Engineer: The target is the N-terminal domain of a resolvase from Anaerobium acetethylicum, with this sequence: MEEHVRICIYVRSNDRSSKLDTRLEELLEFAKQHSLKVTKCIVEIDEAGDISREGIKQLLRGLCDGEYEMILITSIDTITKCGKEIHSFLETVERYGKSLYSVGDGKKLTINSYSIS

The starting design is a 70-residue minibinder: NPARIIFEFDIDGITVRIILEENFIEIDFDAPAGYDGEYSLDDIARRVMRRVLRNLPEFQELARELAEAQ

Where does it sit?

Analyst: The binder's third strand pairs, backbone to backbone, with the target stretch from Thr39 to Ile45. Its first helix lies against the target helix bearing Leu24, Glu25, Leu28 and Glu29. Every structure and binding effect we discuss is computed, not measured.

Engineer: Each step builds on the best design so far, the parent. Is predicted binding stronger or weaker with F29Y and R50M?

Analyst: Weaker, so the parent stays. Binder Phe29 rests against target Val38 and Thr39, while binder Arg50 forms a salt bridge with target Glu25. The substitutions add a hydroxyl to the ring and remove the charge. The variant cannot be placed reliably on the target, and neither change can be blamed alone.

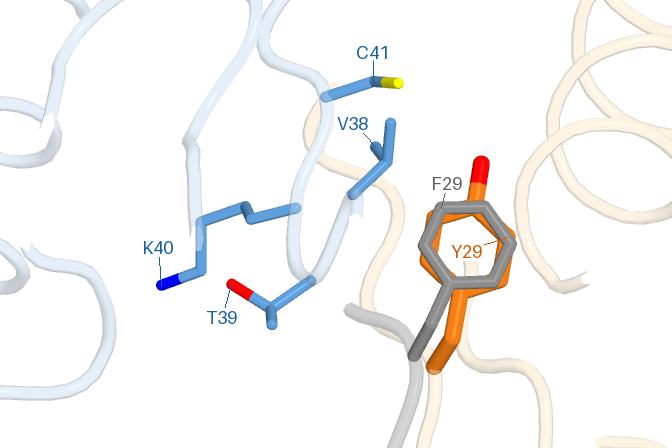
F29Y beside target Val38, Thr39, Lys40 and Cys41, with the old side chain gray, the new one orange and target residues blue. These views use one predicted model apiece and draw its polar contacts as dashes; the text counts only contacts that most of the models share.

Engineer: Say we put F24K and F29G into the binder. Gain, loss, or no real change?

Analyst: A predicted loss, and both are dropped. Binder Phe24 lies against target Ile42, Glu54, Gly55 and Gln58. Removing the aromatic rings from both ends of the pairing strand plausibly costs packing, but no dependable bound structure emerges to show it.

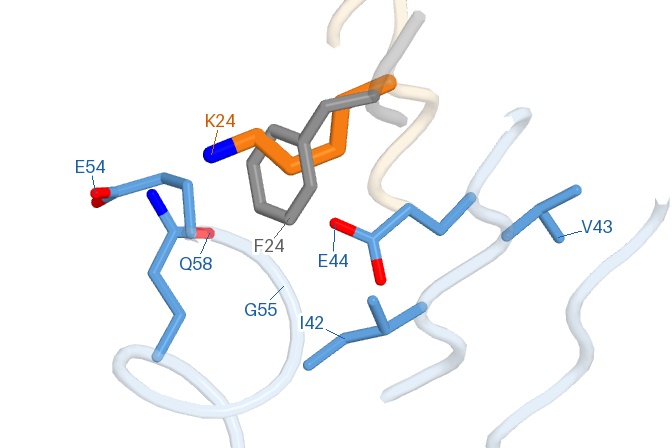
F24K with target Ile42, Glu54, Gly55 and Gln58.

Engineer: Is L41D expected to keep, gain or lose binding?

Analyst: It is expected to keep it, and the parent stays. Binder Leu41 touches target Lys37, whereas aspartate finds no lasting contact. Binder Tyr39 now meets that lysine instead, which may compensate.

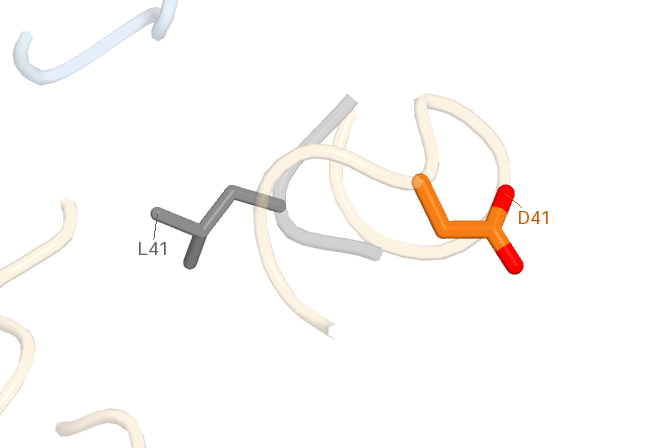
L41D, with the old binder laid onto the new pose and no target residue near enough to draw.

Engineer: Does D42N give the target a stronger partner than the parent?

Analyst: Yes, a stronger predicted partner, which becomes the parent. Binder Asp42 leaned against target Lys32; asparagine instead hydrogen-bonds to the backbone of target Leu36. Its amide can donate a hydrogen bond, which a charged aspartate cannot, and that probably explains the gain. Elsewhere, binder Asn23 loses its packing against target Ile45, and binder Arg46 no longer sits near the like charge of target Lys32.

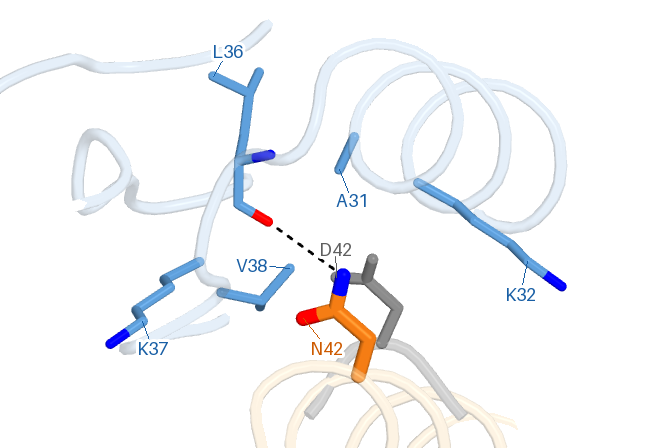
D42N among target Ala31, Lys32, Leu36, Lys37 and Val38.

Engineer: Pick the word for predicted binding with R50F: stronger or weaker?

Analyst: Neither; about equal, so Arg50 stays. Phenylalanine gives up the salt bridge to target Glu25 but spreads over target Asp21, Leu24, Glu25 and Leu28. Binder Leu53 loses touch with target Asp21, and binder Gln60 loses a hydrogen bond to target Arg16. The new packing seems to offset these losses.

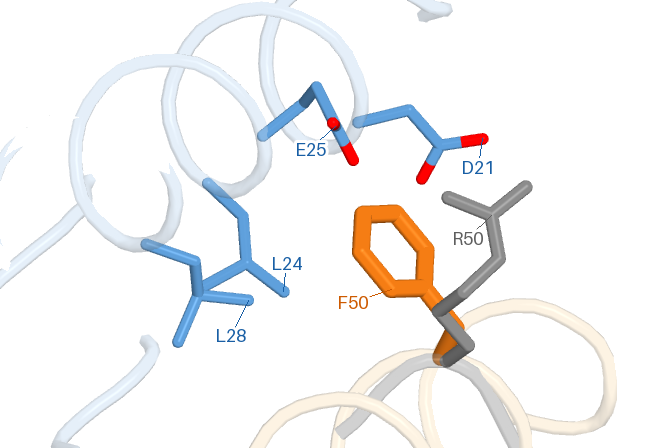
R50F with target Asp21, Leu24, Glu25 and Leu28.

Engineer: Suppose the binder carries E26K. Gain, loss, or no real change?

Analyst: A computed loss, so it is set aside. Binder Glu26 contacts target Ile42 and forms a salt bridge with target Lys40. Lysine still touches Lys40, but now sets positive against positive. That repulsion apparently outweighs its new hydrogen bond to target Gln58 and a salt bridge gained between binder Asp43 and target Lys32.

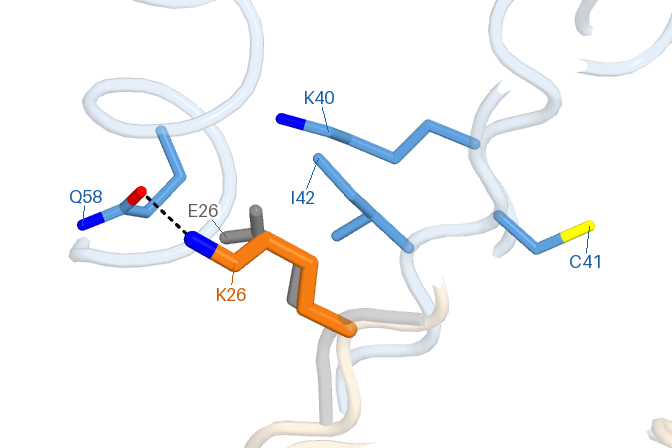
E26K with target Lys40, Cys41, Ile42 and Gln58.

Engineer: Should we expect R46P to keep, gain or lose binding?

Analyst: Expect it to lose binding; the parent stands. Binder Arg46 bridges to target Glu25 and Glu29 while resting on Leu28. Proline keeps only the leucine contact, and it may also strain the binder helix because it lacks a backbone hydrogen to donate.

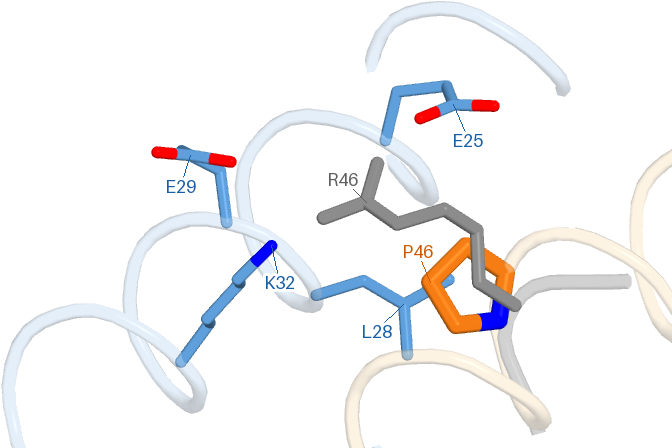
R46P with target Glu25, Leu28, Glu29 and Lys32.

Engineer: Do R46L and R50H together make a stronger partner?

Analyst: No, a weaker one in the prediction, and neither is kept. Binder Leu46 lies against target Glu25 and Leu28, and binder His50 only grazes Glu25. Both arginines' salt bridges are gone, as is the contact of binder Ala45 with target Val38. Leucine suits a helix, so lost charge pairing is a likelier cause than strain, though the two substitutions cannot be separated.

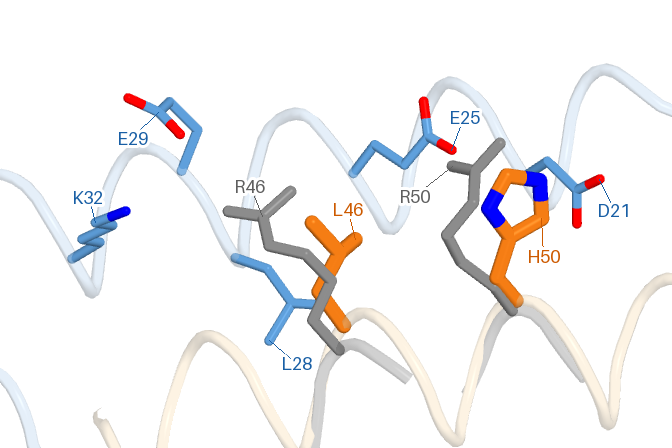
R46L and R50H with target Asp21, Glu25, Leu28, Glu29 and Lys32.

Engineer: With N23R and I27V, is modelled binding stronger or weaker?

Analyst: Stronger, and both pass into the parent. Binder position 23 keeps its backbone hydrogen bonding with target Ile45, as position 27 does with target Cys41. Binder Asp43 gains a salt bridge to target Lys32, but that also appears in variants that fare worse. The contacts do not explain this gain or say which substitution supplies it.

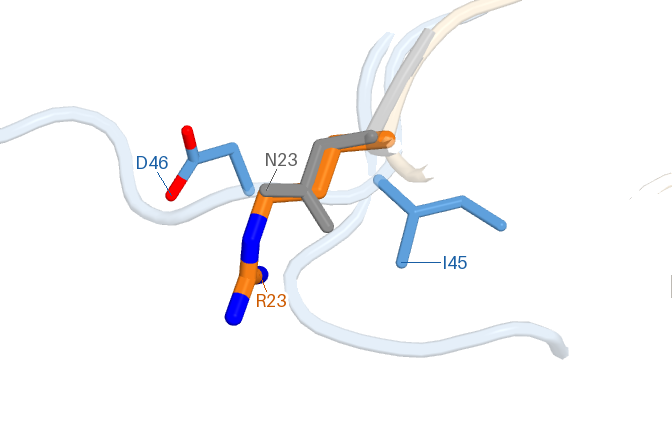
N23R beside target Ile45 and Asp46.

Engineer: Say we introduce L41I. Gain, loss, or no real change?

Analyst: No real change is predicted, so leucine remains. Both isomers touch target Lys37, and the position of the branch appears to matter little.

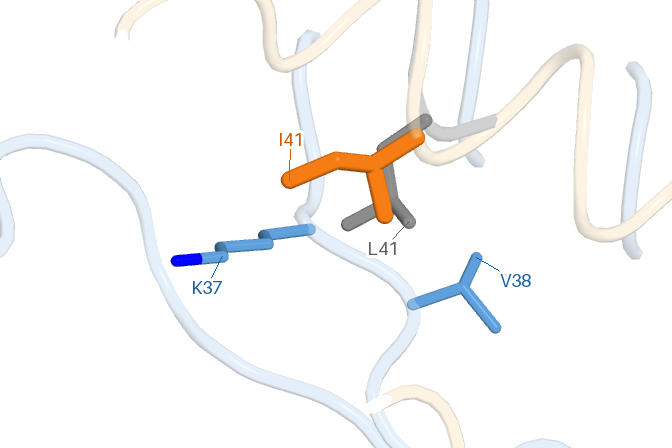
L41I beside target Lys37 and Val38.

Engineer: Would I25T with L41M keep, gain or lose binding?

Analyst: The pair is predicted to keep it, leaving the parent unchanged. Binder Thr25 preserves the backbone pairing with target Val43, and binder Met41 still reaches target Lys37, though the bridge from binder Asp43 to target Lys32 disappears. Threonine is beta-branched like isoleucine, which may help it fit the strand.

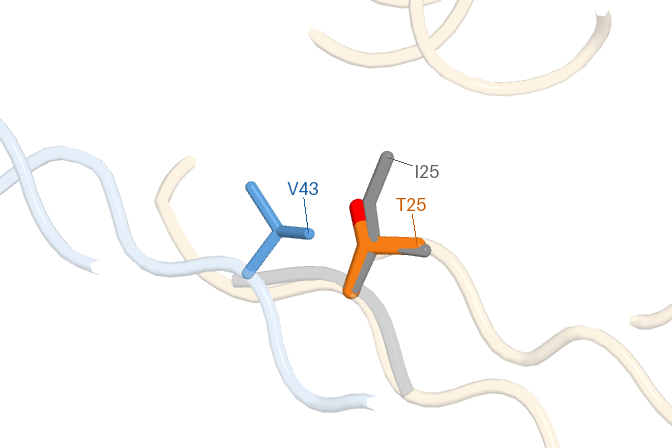
I25T beside target Val43.

Engineer: Does G37A offer the target a stronger partner?

Analyst: No, an equivalent one as modelled, so it is not adopted. Binder Gly37 sits in a loop with no persistent target contact. Alanine's methyl reaches the target's Lys37, apparently too small an addition to matter.

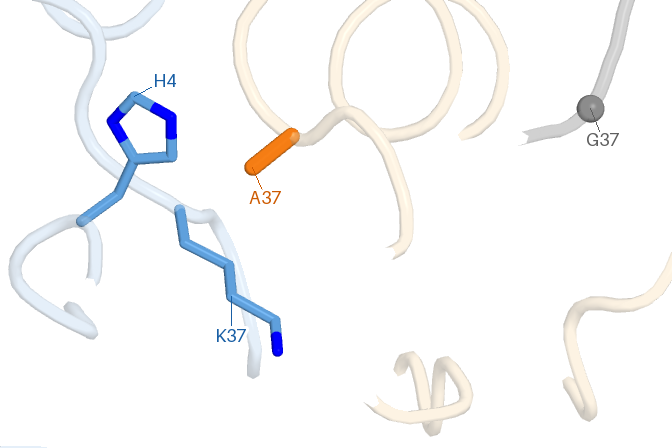
G37A with target His4 and Lys37, the old binder laid onto the new pose.

Engineer: Which word fits predicted binding with L53P, stronger or weaker?

Analyst: Weaker, so leucine stays. Binder Leu53 covers target Asp21, Leu24 and Val43, while proline holds no stable contact. Nearby contacts shift too: target Leu28 meets binder Met49 instead of Arg46, and binder Arg54 reaches target Arg16. Lost hydrophobic packing and a disturbed helix could both contribute.

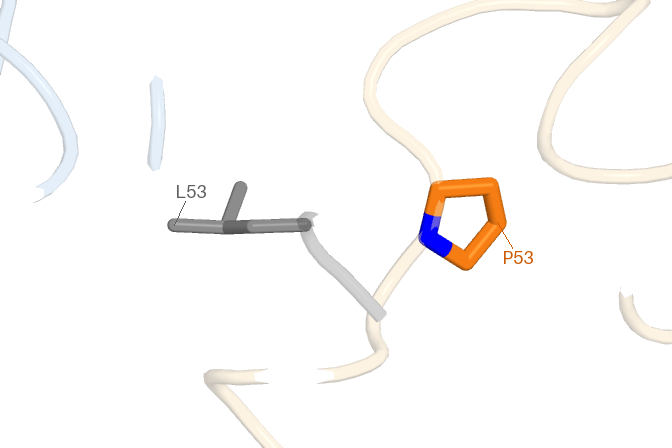
L53P, with the old binder laid onto the new pose and no target residue close enough to show.

Engineer: Suppose we build in I25R. Gain, loss, or no real change?

Analyst: A large predicted loss, and it is discarded. The backbone still pairs with target Val43, but binder Arg25 brings a positive charge close to target Arg16. Since threonine is tolerated here, charge repulsion or bulk is a better explanation than polarity alone.

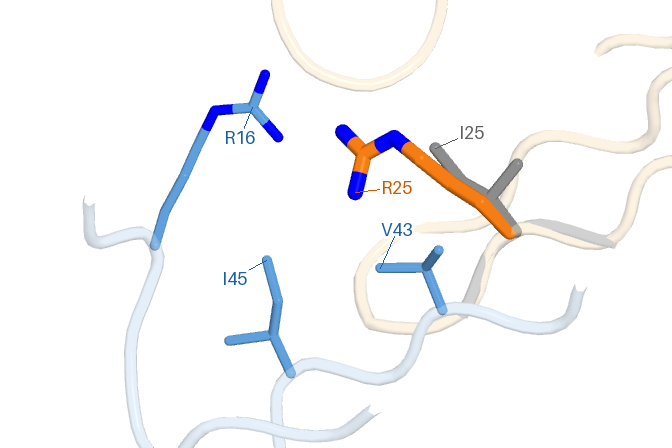
I25R with target Arg16, Val43 and Ile45.

Engineer: Is M49I expected to keep, gain or lose binding?

Analyst: It is expected to lose binding, so methionine stays. Both side chains touch target Leu24 and Cys41. The variant even adds packing between binder Ile25 and target Val43, and a hydrogen bond from binder Asn42 to the backbone of target Ala31. The contacts leave the loss unexplained; perhaps flexible methionine fits more snugly than branched isoleucine.

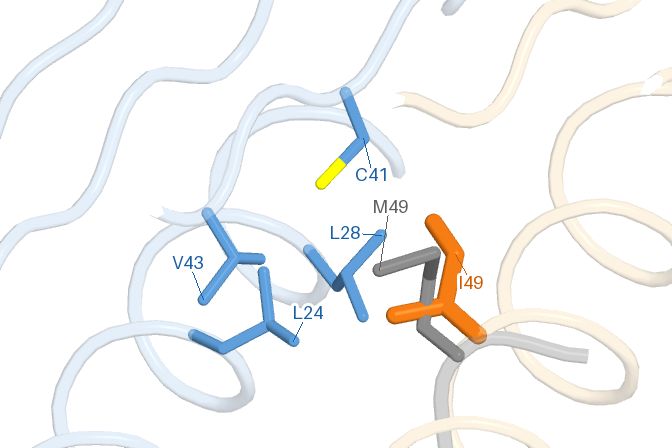
M49I with target Leu24, Leu28, Cys41 and Val43.

Engineer: Does F24Y make a stronger partner than the parent?

Analyst: Yes, a stronger one by prediction, and it becomes the parent. Binder Tyr24 keeps the ring's contacts with target Ile42, Glu54, Gly55 and Gln58, but not Glu44. Binder Ile25 now nestles against target Val43, and binder Asp28 against target Lys40. The hydroxyl may suit these partly polar surroundings and let the strand settle, though no hydrogen bond from it is evident.

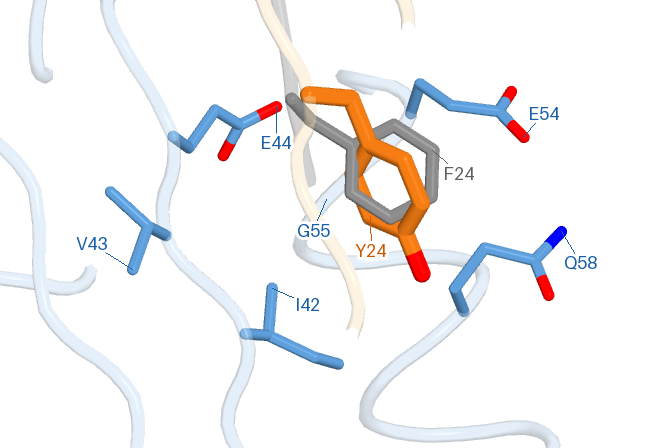
F24Y with target Ile42, Glu44, Glu54, Gly55 and Gln58.

Engineer: For I25T with L41R, is computed binding stronger or weaker?

Analyst: Neither; about equal, so the parent stays. Binder Thr25 loses the packing against target Val43 but keeps the backbone pairing. Binder Arg41 lies against target Lys37 despite their like charges, and the backbone of binder Leu53 gains a hydrogen bond to target Arg16. These effects may be small or may cancel.

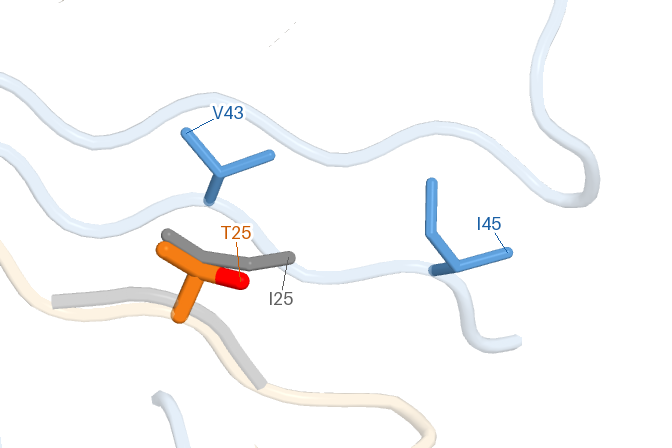
I25T beside target Val43 and Ile45.

Engineer: Which design is best overall?

Analyst: The one carrying N23R, F24Y, I27V and D42N. It is predicted to bind far better than the start, and its interface is modelled with confidence: NPARIIFEFDIDGITVRIILEERYIEVDFDAPAGYDGEYSLNDIARRVMRRVLRNLPEFQELARELAEAQ

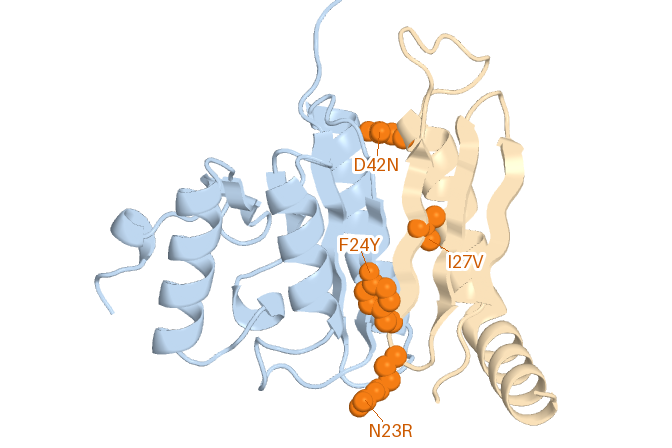
The whole final complex, with the target pale blue, the binder pale orange and side chains that differ from the start as orange spheres.

Engineer: What does this target want from a binder?

Analyst: The predictions favor a strand whose positions 23, 25, 27 and 29 pair with the backbone of target Ile45, Val43, Cys41 and Thr39. On that strand they favor tyrosine at 24, an uncharged beta-branched residue at 25, and an acid at 26 facing target Lys40. Binder Arg23, Val27 and Phe29 belong to the best design, though their support comes only from paired substitutions.

On the binder helix, they favor asparagine at 42, which in the best design hydrogen-bonds to the backbone of target Ala31, Leu36 and Val38. They also favor arginine at 46 for target Glu25 and Glu29, and methionine at 49 and leucine at 53 over target Leu24. Binder position 50 accepts either a salt bridge or aromatic packing, and 41 tolerates varied chemistry.

They disfavor positive charge at binder positions 25 and 26, proline at 46 or 53, isoleucine at 49, and giving up either both strand aromatics or both arginines at 46 and 50.